The starting design was a nanobody modelled against an HTH hxlR-type domain-containing protein from the Terrabacteria group.

Target sequence: METRTYAIGVEATMDVIGGKWKPIILCNLRHGAMRPSDLKRGITGISQKMLTQQLRELEEDNIIERKVYNQVPPKVEYYLSDYGQSLSAVLDNLCNWGESHVAHLQEQGQEIYLKCED

Starting nanobody: EVQLLESGGGEVQPGGSLRLSCAASGFTISDYQSSWYRQAPGKQREWVSVISTDGKTLYAESVKGRFTISRDNAKNTLYLQMSSLRAEDTAVYYCTSLIFPEDPDKLGRNYWGQGTLVTVKP

The nanobody's CDR1, CDR2 and framework lay along a mostly helical stretch of the target, from Leu80 to Asn96. CDR3 covered the target's Gly32–Ala33 loop and the strands bearing Lys67, Glu77 and Tyr79. Numbering is sequential along each chain and follows no antibody scheme.

Every structure and binding outcome here was computed, not measured. Each design was built from, and compared with, the best so far, called the reference. All mutations were in the nanobody.

## Ser35→Tyr

Ser35 in CDR1 hydrogen-bonded to Gln85 on a target helix. With tyrosine there, the design was predicted to perform worse than the reference and was dropped. No reliable binding arrangement emerged, but the ring may have been too large for a site where a short hydroxyl already reached its partner.

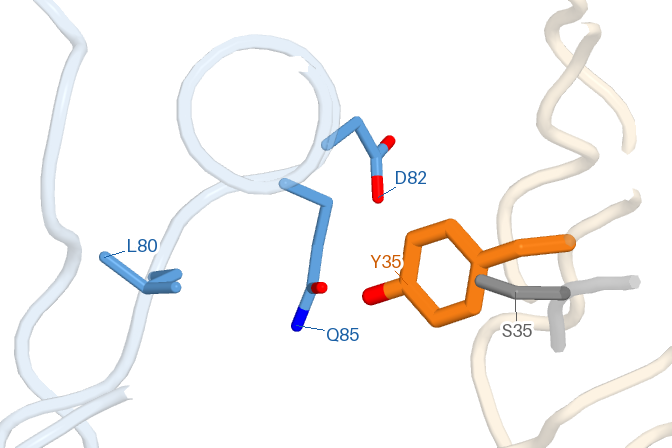
Ser35→Tyr, with the old side chain gray, the new one orange and target Leu80, Asp82 and Gln85 blue. The close-ups each come from a single predicted structure, whose polar contacts are dashed; the description keeps to bonds found in a majority of the models.

## Asn110→Gln

Asn110 in CDR3 only grazed target Arg30, His31 and Gly32. Once it became glutamine, the modelled interaction was roughly preserved, and the reference stayed.

Gln110 likewise made only glancing contact. Elsewhere, binder Gln33 and Tyr37 gained hydrogen bonds to the target's Asp82 backbone and Gln85, respectively, while binder Ser35 lost its bond and Leu58 its contact with target Asp82. These exchanges may have cancelled out.

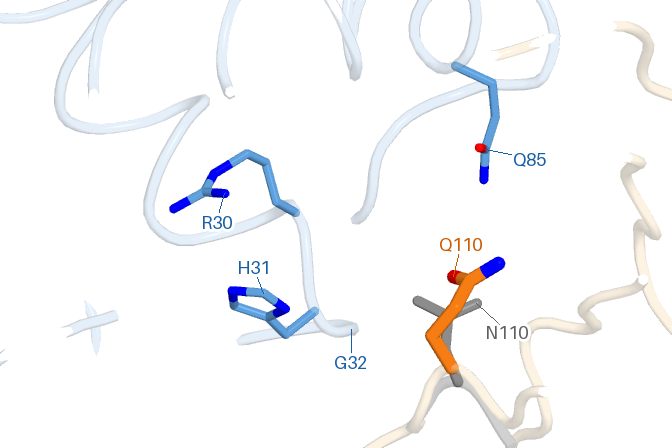
Asn110→Gln beside target Arg30, His31, Gly32 and Gln85.

## Gln33→Phe + Gly108→His

Gln33 in CDR1 hydrogen-bonded to the backbone of target Leu80. Gly108 in CDR3 used its own backbone to bond with the target's Ala33 backbone and Glu77. Far weaker binding was computed for the pair, and neither mutation was kept.

The nanobody could not be placed with confidence. Glycine lets backbones approach closely, so histidine may have obstructed that fit, though the phenylalanine could also have been responsible.

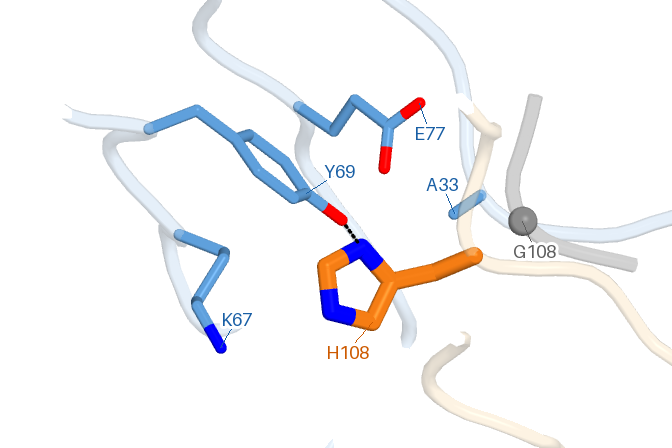
Gly108→His with target Ala33, Lys67, Tyr69 and Glu77.

## Leu58→Thr

Leu58 in CDR2 rested against the target's helical Asp82 and Tyr83. Threonine was predicted to make the nanobody a far looser binder, so leucine stayed. The new contacts were uncertain, but a shorter, more polar side chain plausibly covered less of the target's tyrosine ring.

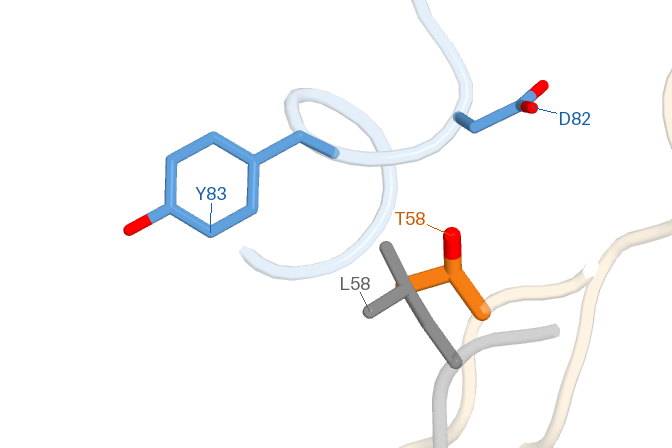
Leu58→Thr beside target Asp82 and Tyr83.

## Leu98→Trp

Leu98 in CDR3 lay against target Gly32 and Tyr79. The tryptophan design's predicted affinity sank below that of the reference, and it was set aside. Modelling gave no dependable complex. The bulky indole may have overfilled the space by the target's loop and strand.

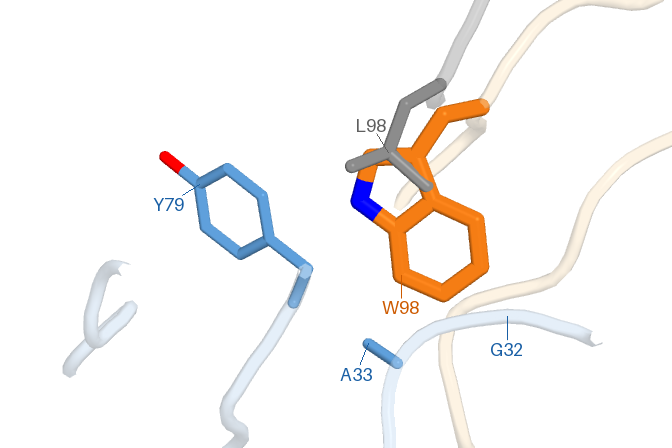
Leu98→Trp with target Gly32, Ala33 and Tyr79.

## Leu98→Ile + Phe100→Leu

Both CDR3 residues touched target Tyr79. Leu98 also met target Gly32, and Phe100 spread over target Ala33, Lys67 and Tyr69. In the predictions, this design performed far worse than the reference and was discarded.

Its placement was unresolved. Losing the broad aromatic face at 100, or moving the branch point at 98 nearer the backbone, could have spoiled the fit. Staying hydrophobic was apparently not enough.

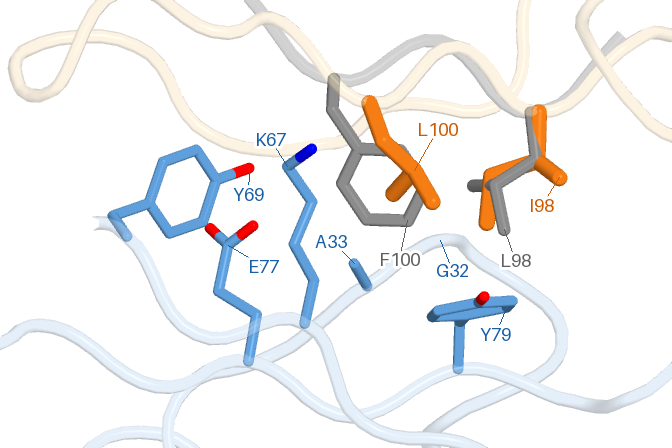
Leu98→Ile + Phe100→Leu among target Gly32, Ala33, Lys67, Tyr69 and Tyr79.

## Ser52→Arg

Ser52 in CDR2 made only faint contact with target Asp82. Once arginine was introduced, the computed interaction was severely undermined, and serine was retained.

No trustworthy arrangement was found. Arginine can form a salt bridge with aspartate, but it needs room and suitable geometry, which this position may have lacked.

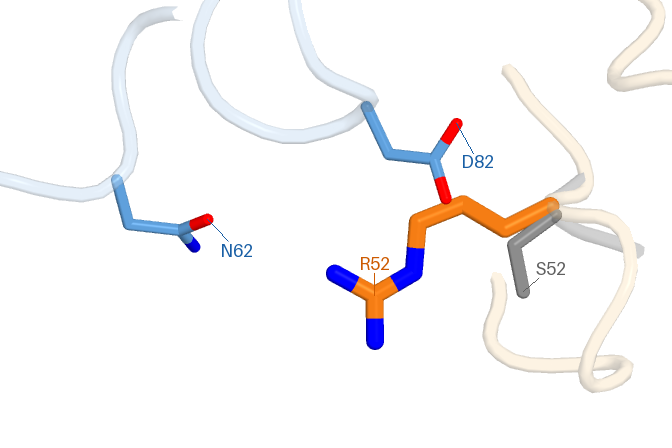
Ser52→Arg laid onto the reference's pose, with target Asn62 and Asp82.

## Asn110→Tyr

Tyrosine replaced the CDR3 asparagine that skimmed target Arg30, His31 and Gly32. Tighter binding was computed, and this design became the reference.

Tyr110 settled against those same residues. Binder Gln33 also gained hydrogen bonds to target Asp82 and Gln85, while binder Leu98 lost contact with target Gly32. Since glutamine had made little difference here, the benefit probably came from a broad ring covering the turn from helix into loop.

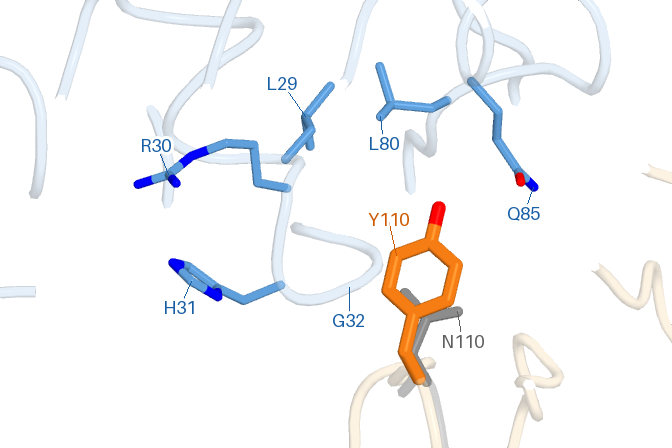
Asn110→Tyr beside target Arg30, His31 and Gly32.

## Val50→Trp

Val50 in CDR2 sat against target Asp82. Tryptophan was expected to make the nanobody a much looser binder than the new reference and was not adopted. The complex could not be modelled reliably, but a large rigid ring may have held the nanobody away from the helix.

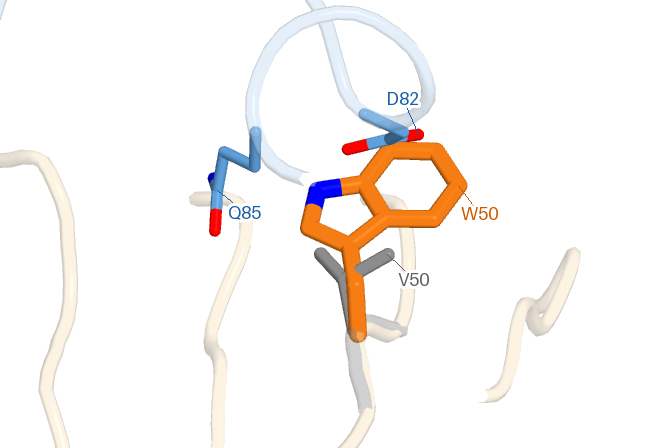
Val50→Trp laid onto the reference's pose, with target Asp82 and Gln85.

## Leu98→Val + Arg109→Met

In CDR3, Leu98 leaned on target Tyr79, while Arg109 brushed target His31 and Gly32. Predicted affinity fell far below that of the reference, and both mutations were dropped.

The new contacts could not be established. Valine may have been too short to reach the tyrosine, although losing the arginine could also have mattered. Larger, isomeric and smaller replacements for Leu98 had all appeared in poorer designs, suggesting a preference for leucine's shape.

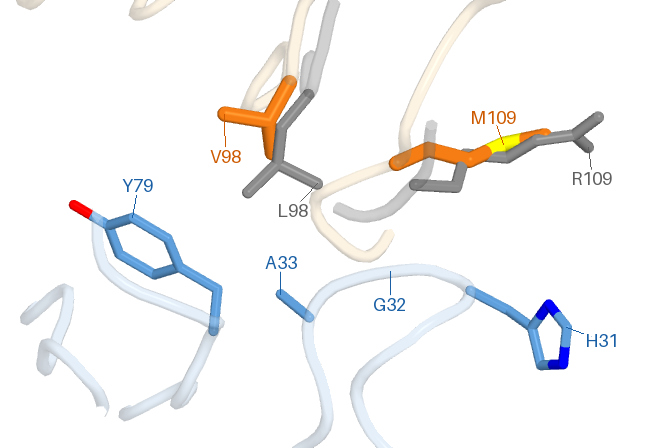
Leu98→Val + Arg109→Met with target His31, Gly32, Ala33 and Tyr79.

## Leu107→Ile + Arg109→Gly

Leu107 in CDR3 pressed against target Arg35 and Glu77, and Arg109 lightly met target His31 and Gly32. The design was predicted to perform worse than the reference and was not carried forward.

Ile107 kept contact with target Glu77 but exchanged Arg35 for Ala33 and Met34, while Gly109 only grazed target Gly32. Either the shifted packing or extra loop flexibility from glycine could have caused the decline.

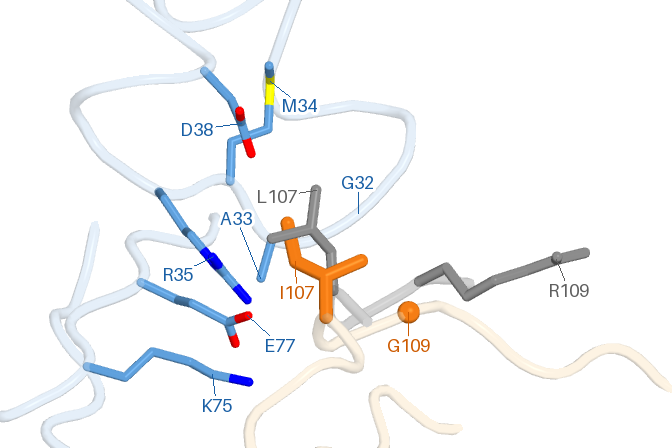
Leu107→Ile + Arg109→Gly near target Gly32, Ala33, Met34, Arg35 and Glu77.

## Gly108→Pro

The backbone of Gly108 tied CDR3 to target Ala33 and Glu77. With proline in its place, the modelled interaction was greatly weakened, so glycine stayed.

No convincing bound structure emerged. Proline lacks a backbone amide hydrogen and restricts the chain's shape, so it probably disrupted the hydrogen bonding that glycine allowed.

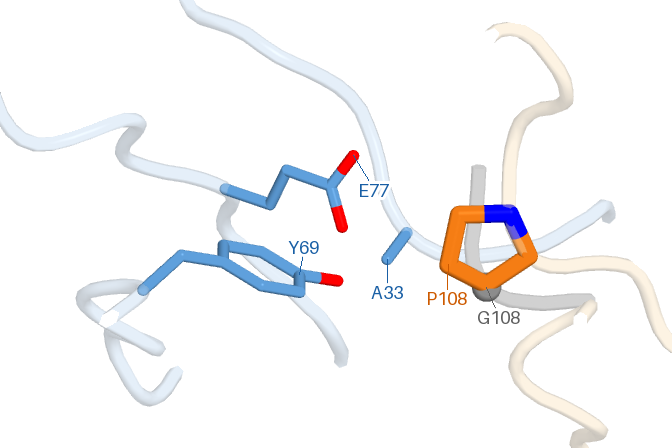
Gly108→Pro with target Ala33, Tyr69 and Glu77.

## Glu102→Asp + Leu107→His

Within CDR3, Glu102 had no lasting contact with the target, whereas Leu107 lay against target Arg35 and Glu77. Computed binding was tighter, and both mutations joined Tyr110 in the reference.

His107 stayed against target Arg35 and formed a hydrogen bond with Glu77. Binder Asp102 still had no steady partner. A polar ring plausibly suited this charged patch better than leucine, making histidine the likelier contributor, but neither mutation was tested alone.

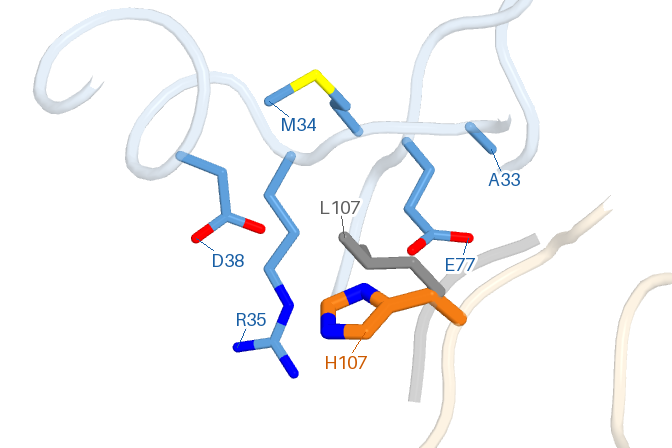
Leu107→His among target Ala33, Met34, Arg35, Asp38 and Glu77.

## Gln33→Met

Gln33 in CDR1 now hydrogen-bonded to the target's Leu80 backbone, Asp82 and Gln85. Methionine was predicted to make the nanobody a tighter binder, and the design became the reference.

Met33 gave up those bonds and nestled against target Ser81 and Asp82. Binder Gln44 gained a hydrogen bond to target Asp92, while binder Trp47 and Ser52 gained packing against target Ser88 and Asp82, respectively. Buried polar groups pay a cost for shedding water, and a flexible nonpolar chain may have avoided that cost while seating the nanobody better along the helix.

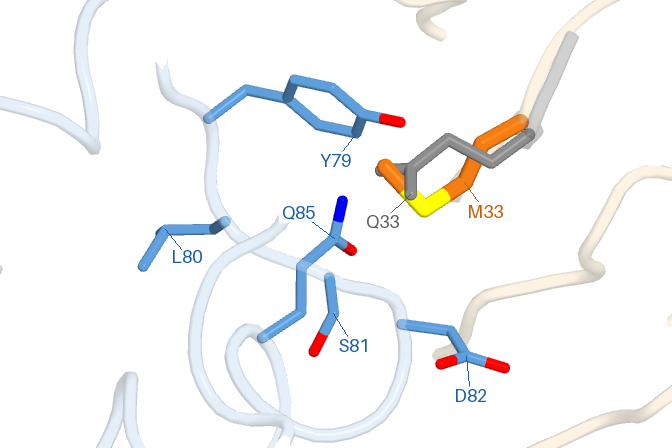
Gln33→Met beside target Leu80, Ser81, Asp82 and Gln85.

## Tyr110→Leu

In this reference, Tyr110 of CDR3 covered target His31 and Gly32. The leucine design's expected affinity dropped far below that of the reference, so tyrosine was kept.

Leu110 only skimmed target Arg30, His31 and Gly32. Binder Met33 gained contact with target Tyr79, but framework Gln44 and Trp47 lost their hold on target Asp92 and Ser88, respectively. Together with the asparagine and glutamine designs, this suggested that the site rewarded a ring's reach and flat surface more than hydrophobicity alone.

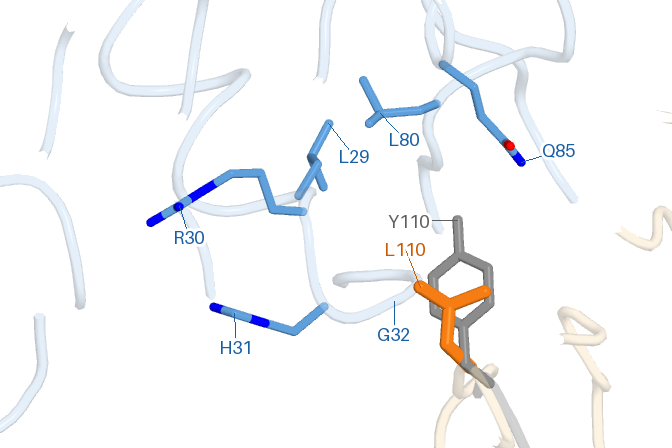
Tyr110→Leu beside target Arg30, His31 and Gly32.

## Pro104→Thr + Gly108→Leu

Both CDR3 residues hydrogen-bonded through their backbones, Pro104 to target Lys75 and Gly108 to target Ala33 and Glu77. The design was predicted to perform far worse than the reference and was discarded.

Its binding geometry remained uncertain. Threonine may have loosened the loop, or leucine may have crowded its approach. The latter would fit the other designs that replaced Gly108, although the two effects could not be separated here.

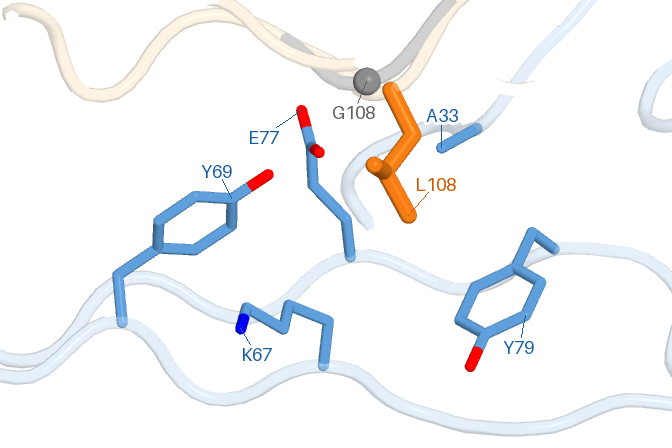
Gly108→Leu with target Ala33, Lys67, Tyr69, Glu77 and Tyr79.

## The final design

The best design carried Gln33→Met + Glu102→Asp + Leu107→His + Asn110→Tyr. It was predicted to bind far better than the start, with a confidently modelled interface.

Final sequence: EVQLLESGGGEVQPGGSLRLSCAASGFTISDYMSSWYRQAPGKQREWVSVISTDGKTLYAESVKGRFTISRDNAKNTLYLQMSSLRAEDTAVYYCTSLIFPDDPDKHGRYYWGQGTLVTVKP

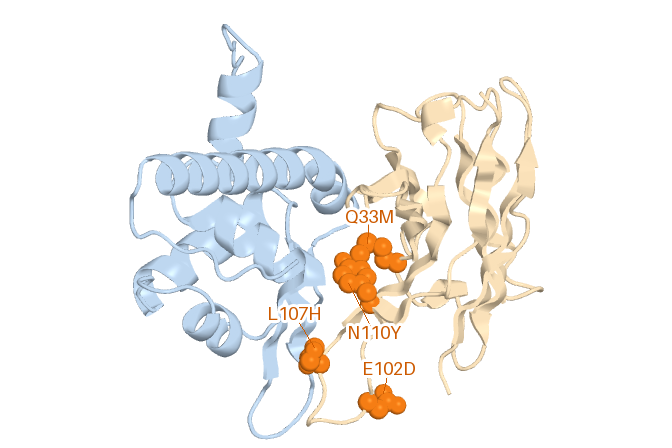
The final complex, with the target pale blue, the nanobody pale orange and side chains that differ from the start as orange spheres.

Over the target's loop and strands, the predictions favored a CDR3 with its backbone hydrogen bonds intact: Gly108 to target Ala33 and Glu77, and Pro104 and Lys106 to target Lys75. They favored keeping binder Leu98 and Phe100 against target Tyr79, and placing an aromatic tyrosine at 110 over target His31 and Gly32. Histidine at 107 appeared to suit target Glu77, although it was tested only alongside binder Asp102, and in the final model it showed packing without the hydrogen bond.

Along the target's helical stretch, the predictions favored a binder with flexible, nonpolar methionine at 33, small side chains at 35, 50 and 52, and leucine at 58. Framework Gln44 and Trp47, which were never varied, extended that contact. The changes to avoid, by these predictions, were added bulk at 35, 50, 52 or 98, smaller replacements for Leu58 or Tyr110, and the loss of glycine at 108.